Mutating a nanobody against ribosome-binding factor A

The target is ribosome-binding factor A from Gammaproteobacteria: MAREFSRSDRVAAEVQRELATTIQMEFRNPKLGFITVNTVRVSRDLDVAKVYVGVMNADESQIEESLKILNKSAPWLRHALSGRVRMRRVPELRFVFDESIERGARLTTLIENLDLPDKKDDADSD

The starting nanobody, numbered sequentially along its chain: QVQLQESGGGLVQAGGSLRLSCKASGITVSGVPTTWYRQAPGKERELVALILRSGFTTTVDSVKGRFTISRDNVQNTVYLEMNNLKPEDTAVYYCNAHDPSTGDEYWGQGTQVTVSS

Predicted complex (target, then binder):
């Protein structure tokens, strides 16, 4: 029987919901773009939650700044969650850009061009 | 320049009450989340209470029903009302504010609370 609704799955769902609400209510500064919490994946030992975010109505530099601010805010957001969720220990939050969004795909391409300027034509690098 | 100044700590007998104050300058308390933390000797700093920008409040289970966080936007001050104090509440209490537009955190210097039996 493969009905493993693991603790990490339940934790991820609760974190996603409460974090989305917290970010929506608390990060309402127009300078950051509009942040969405799309997916949360929690490590098996419940130590880390990887939070995939979208940033709407933002250019590439605003997206990068929003991620930087979110990750600087991660310890604070974790503490805010501890008062909103029904778990003993909230995982450490790590925010990453959700590349499944068109804006994320554009940002990923820009970052790759800055860091790996000669990789663009290698179709068989997978 | 953002500054947070705690006050209102002191020595109190068990069962007593204190109100801690966190006066802010350089930042508006209604515009940022504010948290009270405490650190007992030999222990890690722990969250006690949080008030969100929206006004939503939360406290940890160990102080639920005894401590209340609140905010006075006119005085630009956040309070921690502590009732029915117990010796295990003895700690240095710190005020923390977080600016969600920059990700910056600000800390006060702390105020000592000592609860004697």
């Amino acid at each position: 029987m493969a009905r493993e609704f693991s603790r990490s799955d339940r934790v991820a769902a609760e974190v996603q919901r409460e974090l989305a609400t917290t970010i929506q209510m608390e990060f309402r500064n127009p300078k950051l773009g509009f942040i969405t919490v799309n997916t949360v994946r929690v490590s098996r030992d419940l130590d880390v939650a990887k939070v995939y975010v979208g940033v709407m109505n933002a250019d590439e530099s605003q997206i990068e700044e929003s991620l930087k601010i979110l990750n600087k805010s991660a310890p604070w957001l974790r503490h805010a969650l501890s008062g909103r969720v029904r778990m003993r220990r909230v995982p450490e939050l790590r925010f990453v850009f959700d590349e499944s969004i068109e804006r994320g795909a554009r940002l990923t391409t820009l970052i790759e061009n800055l860091d790996l300027p000669d990789k663009k034509d290698d179709a068989d690098s997978d | 320049q953002v500054q947070l100044q705690e006050s209102g700590g002191g020595l109190v007998q068990a069962g007593g009450s204190l109100r801690l104050s966190c006066k802010a300058s350089g930042i508006t308390v209604s515009g940022v989340p504010t948290t009270w933390y405490r650190q007992a000797p030999g222990k890690e700093r722990e969250l006690v209470a949080l008030i969100l920008r929206s006004g939503f409040t939360t406290t940890v289970d160990s102080v639920k029903g005894r401590f209340t966080i609140s905010r006075d936007n006119v005085q630009n001050t956040v309070y921690l009302e502590m009732n029915n104090l117990k010796p295990e509440d003895t700690a240095v209490y710190y005020c923390n504010a977080h600016d969600p537009s920059t990700g910056d955190e600000y800390w006060g210097q702390g105020t000592q609370v000592t609860v004697s039996s």

Every structure and outcome here reflects how a prediction model sees the interface, and none comes from an experiment.

The first design makes two mutations in the binder's CDR3, G103→R and D104→T. Predicted binding is reduced. Originally G103 just grazes the target's I69 and K72, and D104 grazes K72. The variant has no reliable pose, but charge offers a plausible explanation: beside a target lysine, it adds a positive side chain and removes a negative one. The starting design remains the running best.

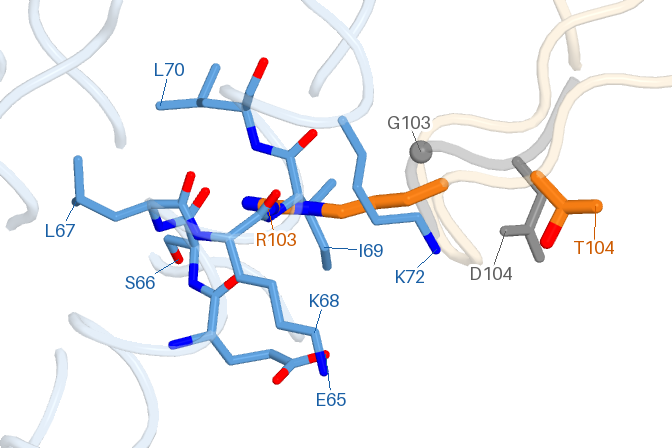
G103→R and D104→T, laid onto the earlier pose near the target's I69 and K72, with old side chains in gray, new ones in orange and target residues in blue. In every panel, a dashed line is a polar contact in that particular model; a bond that most other predictions lack is treated as absent in the text.

Next come T58→Y in CDR2 and S101→R in CDR3. The modelled interface improves. Threonine hardly reaches the target's G83, whereas the larger tyrosine ring lies against S82 and G83. Arginine keeps serine's contact with the target's N29 and adds a hydrogen bond to it through the binder's backbone. Elsewhere, the binder's R53 gains a hydrogen bond to the backbone of target M25, and its H98 loses packing against target S73. Either mutation could be responsible, and both enter the running best.

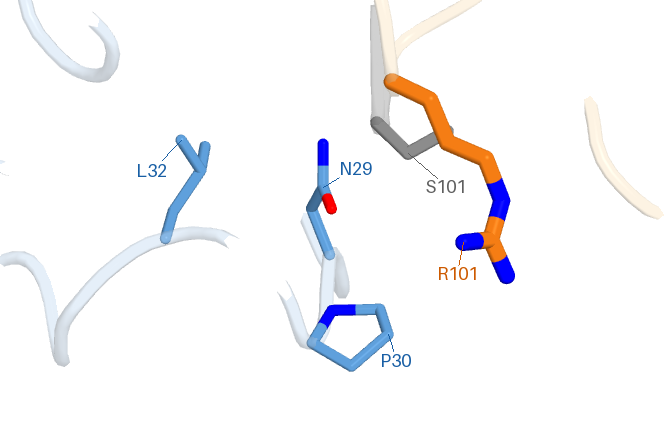
S101→R beside the target's N29, P30 and L32.

P100→L and G103→W, both in CDR3, are together predicted to destabilize the complex severely. In the running best, P100 rests on the target's F27, and G103 sits at the fringe of I69, K72 and S73. The variant cannot be placed with confidence. Losing a rigid proline may loosen the loop, or tryptophan may be too large for the space glycine occupies. Neither is kept.

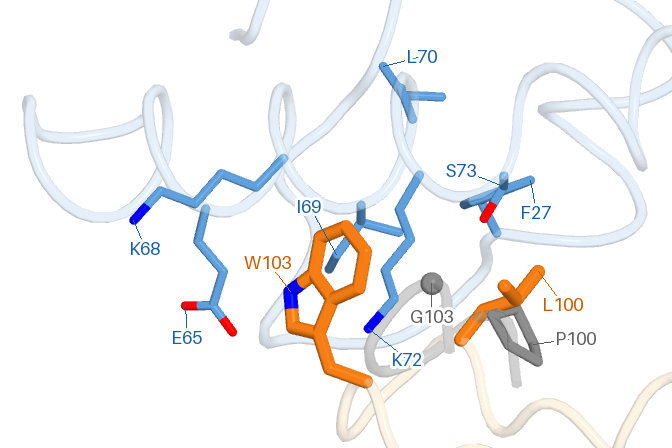
P100→L and G103→W with the target's F27, I69, K72 and S73.

With L50→V in CDR2 and T102→F in CDR3, the modelled interface deteriorates sharply. L50 lies against the target's H79, while T102 only brushes I69 and K72. Valine may be too short to preserve the former contact, and phenylalanine may crowd the latter site, but there is no dependable pose to check. Both are dropped.

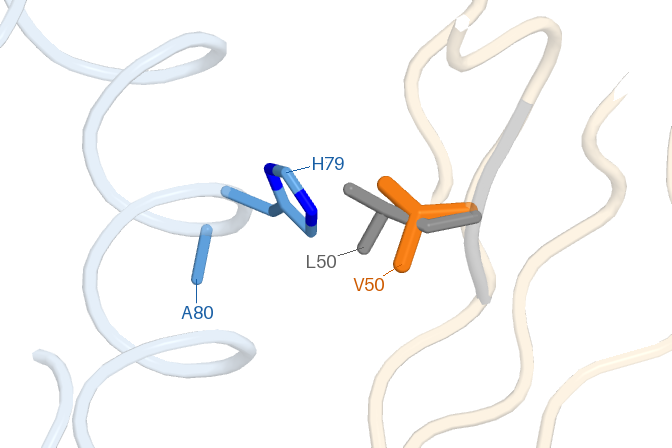
L50→V, laid onto the earlier pose next to the target's H79 and A80.

The following design pairs P33→R in CDR1 with the reversion R101→S. Predicted binding is greatly reduced. P33 sits against the target's W76 and R101 engages N29, and after mutation the model settles on no clear arrangement. Serine at 101 is compatible with the starting pose, so suspicion falls more on the long, charged arginine at 33, although it is not tested alone. The running best stands.

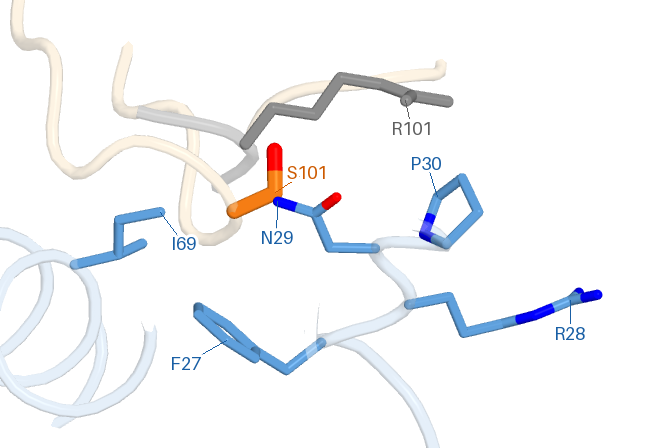
R101→S, laid onto the earlier pose near the target's F27, R28, N29 and P30.

R53→K in CDR2 comes with D104→Q in CDR3, and the pair is predicted to destabilize the complex strongly. R53 hydrogen-bonds with the target's M25 and E26 but lies against the similarly charged R28. D104 forms a salt bridge with the target's K72. The variant's pose is uncertain, yet lysine would retain the repulsion and neutral glutamine cannot form the salt bridge, so these mild-looking substitutions may leave the charges worse matched. They are discarded.

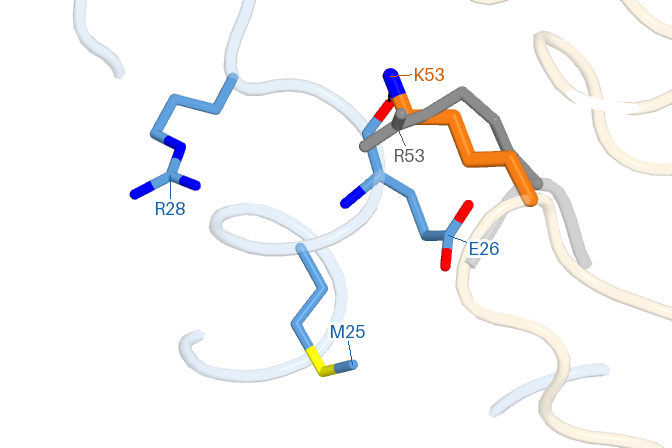
R53→K beside the target's M25, E26 and R28.

L52→I is a lone mutation in CDR2. The modelled interface deteriorates badly. Leucine nestles among the target's E26, W76 and A80, whereas the isoleucine variant finds no convincing pose. The two side chains match in size and hydrophobicity, so shape is the likely cause: isoleucine branches right next to the backbone, where there may be no room. Leucine stays.

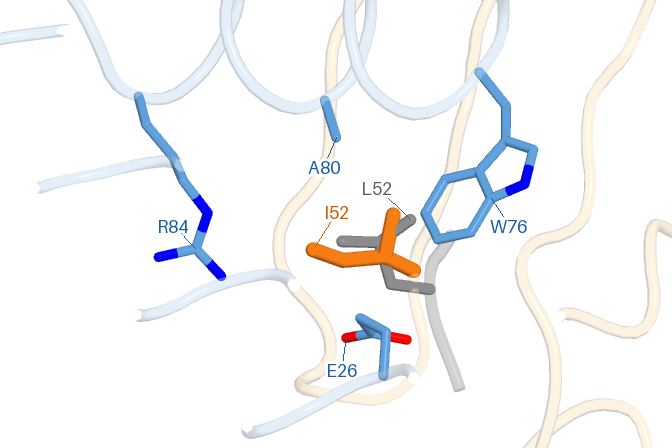
L52→I among the target's E26, W76, A80 and R84.

With R53→I alone, predicted binding is improved. Isoleucine preserves the hydrogen bond from the binder's backbone to the target's E26 and leans on that residue. The bond to target M25 goes, but so does the positive charge beside target R28. Relief of that repulsion probably outweighs the lost bond in this pose. This design becomes the running best.

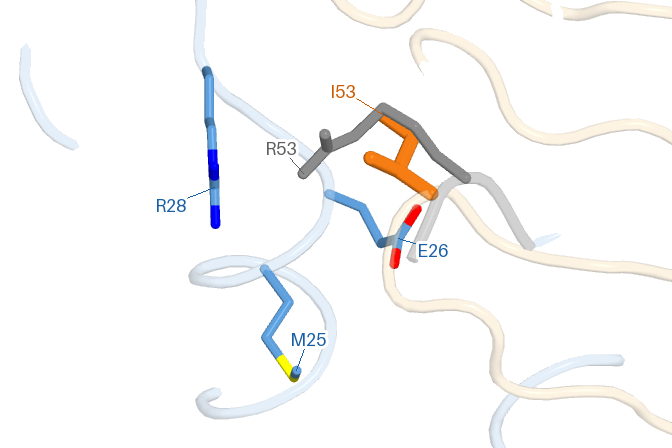
R53→I with the target's M25, E26 and R28.

The next design combines P33→G with I53→S. The modelled interface improves, and the pose shifts. Position 33 trades proline's contact with the target's W76 for a backbone hydrogen bond to E26; glycine, unlike proline, has a backbone NH to offer. S53 keeps the backbone bond to E26 and adds another through its hydroxyl. The binder's T35 now hydrogen-bonds to target W76, its L50 moves from H79 to A80, its L52 moves from A80 to M25, and its framework L47 leaves H79. Small residues appear to let the loops settle around the target's glutamate, though the credit cannot be divided. Both mutations are carried forward.

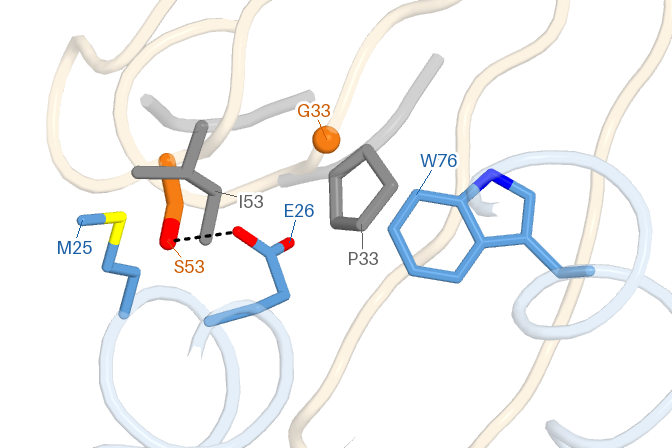
I53→S and P33→G around the target's M25, E26 and W76.

G33→S together with P100→D greatly reduces predicted binding. G33 bonds to the target's E26, and P100 lies over E26 and F27. No trustworthy pose emerges. Aspartate would bring negative charge to a glutamate and an aromatic ring, and even serine may crowd the close approach at 33. Neither mutation is retained.

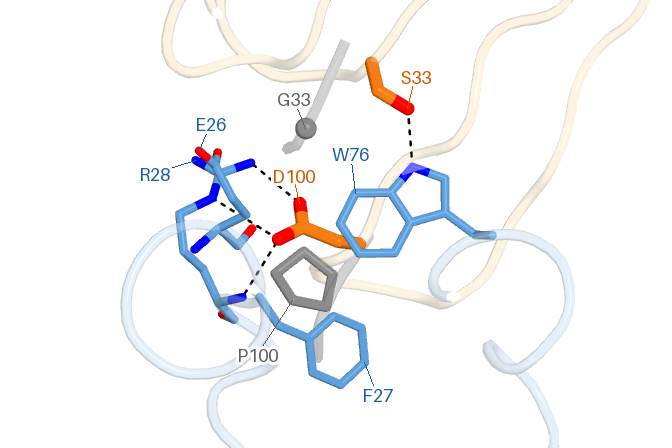
P100→D and G33→S near the target's E26, F27, R28 and W76.

After L52→G, predicted binding is essentially unchanged. Leucine covers the target's M25, E26 and W76, while glycine makes only glancing contact with the last two. The binder's G33 and T35 lose their hydrogen bonds and its F56 leaves target M25, but its L47 and L50 regain target H79 and its S54 bonds to E26. These gains may offset the losses. Position 52 seems to tolerate a missing side chain better than a differently branched one, although isoleucine was tried in an earlier background. The running best keeps leucine.

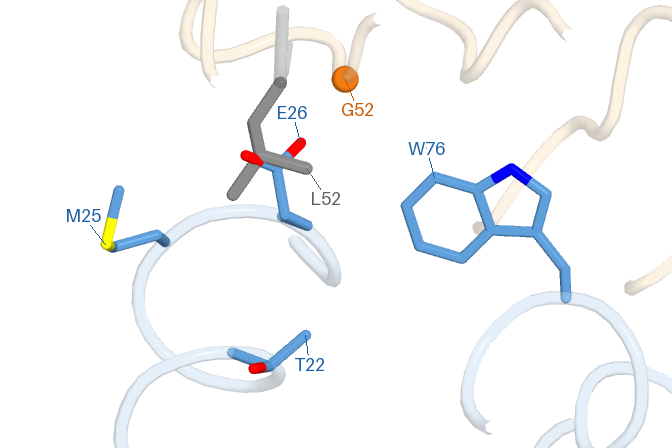
L52→G with the target's T22, M25, E26 and W76.

Y58→D is predicted to destabilize the complex heavily. Tyrosine lies along the target's G83 and R84 and hydrogen-bonds to the G83 backbone. With aspartate the binder adopts a different pose, in which this residue bonds to target H79 and S82. The new polar contacts apparently cannot replace a broad ring on the end of this helix, and tyrosine is kept.

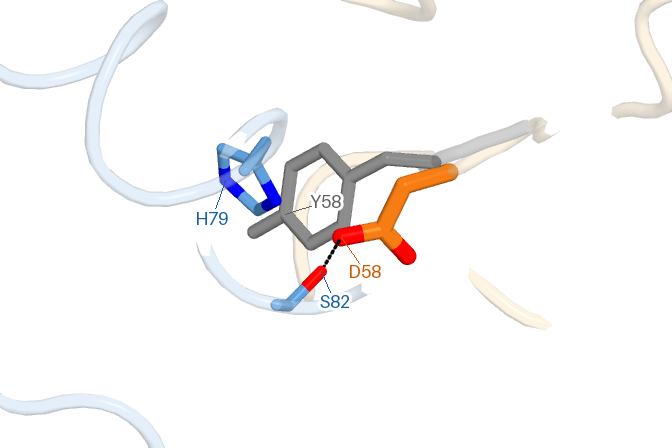
Y58→D by the target's H79 and S82, with the old binder laid onto the new pose.

T35→I in CDR1 and S53→R leave the modelled interface about as good as before. Isoleucine exchanges a hydrogen bond to the target's W76 for nonpolar contact with it. Arginine keeps the backbone bond to target E26 and also bonds to the backbones of E26 and R28. The binder's L52 reaches target T22, and its S54 forms a backbone-to-backbone bond with M25. Arginine is thus acceptable at 53 here, perhaps because it meets the backbone of R28 without the earlier repulsion. The running best does not change.

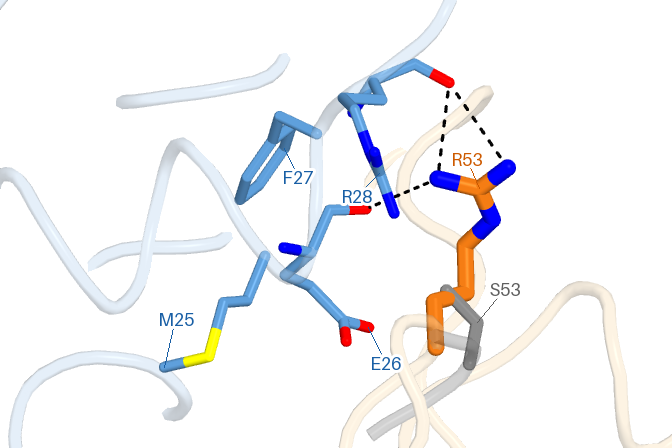
S53→R beside the target's M25, E26, F27 and R28.

Y58→F and P100→R make up the next design. Predicted binding falls steeply. Phenylalanine still covers the target's G83 and R84 but lacks the hydroxyl that bonds to G83. Arginine retains proline's contacts with target E26 and F27 and adds a bond to the E26 backbone. The binder's T35 loses its bond to W76, and its S54 loses contact with M25. These modest changes do not fully explain so large a drop; the missing hydroxyl or a more flexible CDR3 may contribute. Both mutations are set aside.

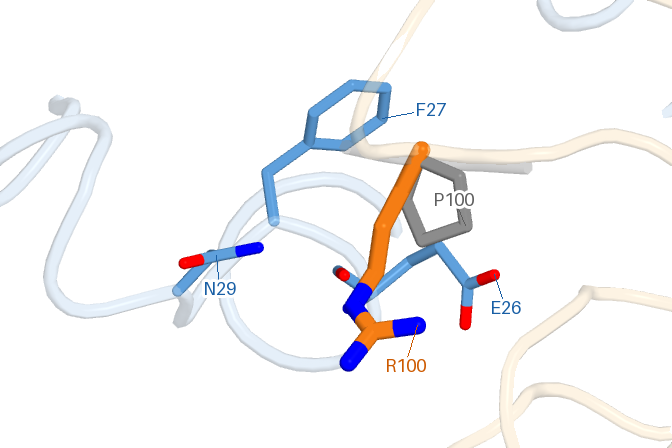
P100→R against the target's E26, F27 and N29.

With G103→L, the modelled interface deteriorates greatly. Where glycine skims the target's I69, K72 and S73, leucine presses against F27, I69 and K72, and the pose shifts. The binder's G33 and T35 lose their hydrogen bonds and its L50 slides from target A80 to H79, while its L52 gains A80 and its S54 bonds to E26. A side chain at 103 may wedge the binder out of position, which would fit the results with arginine and tryptophan too. Glycine remains.

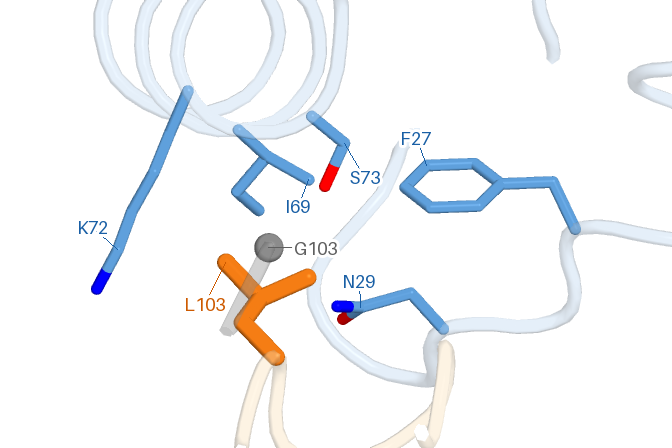
G103→L among the target's F27, I69, K72 and S73.

S53→F is predicted to destabilize the complex substantially. Phenylalanine keeps the backbone bond to the target's E26, but loses the hydroxyl bond and rests on R28. The bonds from the binder's G33 and T35 vanish, its L47 and L50 return to target H79, and its L52 replaces L50 on A80. Similar losses are tolerated with L52→G, so they cannot be the whole explanation. Since isoleucine and arginine can both fit at 53, the trouble may be the broad, rigid ring. Serine is retained.

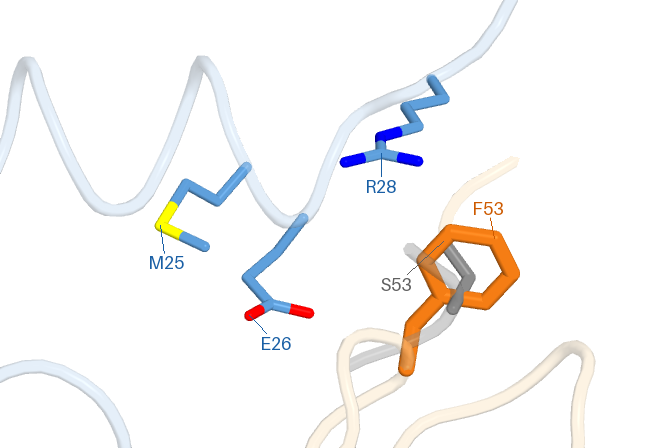
S53→F next to the target's M25, E26 and R28.

The best design overall carries P33→G, R53→S, T58→Y and S101→R. Its modelled interface is confident, and its predicted binding is far better than that of the start: QVQLQESGGGLVQAGGSLRLSCKASGITVSGVGTTWYRQAPGKERELVALILSSGFTYTVDSVKGRFTISRDNVQNTVYLEMNNLKPEDTAVYYCNAHDPRTGDEYWGQGTQVTVSS

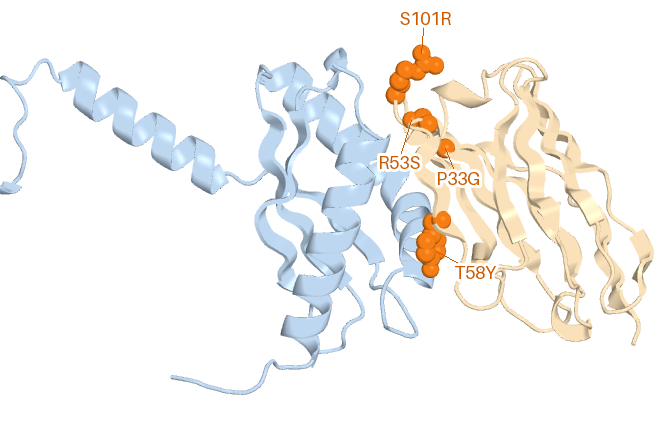
The final complex, with the target in pale blue, the binder in pale orange and the side chains that differ from the start as orange spheres.

The predictions favor a binder that surrounds the target's E26 with small hydrogen-bonding partners, here the backbone of G33 and the backbone and hydroxyl of S53. They favor tyrosine at binder position 58, with its ring on target G83 and R84 and its hydroxyl bonded to the G83 backbone. Between these sites, the binder's L50, L52, F56 and Y37 provide hydrophobic cover across the target's M25, W76, H79 and A80, with some latitude at positions 35 and 52. In CDR3, H98 bonds to target S73 and touches F27 and W76, P100 rests on E26 and F27, and D104 pairs with K72. Keeping the proline and the acid is favored, though neither was changed alone. R101 is carried along without a clear contact in the final interface.

The predictions disfavor bulk at binder position 103, isoleucine at 52, phenylalanine at 53, aspartate at 58 and, more tentatively, positive charge close to the side chains of the target's R28 or K72. On this surface, an added contact appears to help only when the rest of the binder can stay well seated.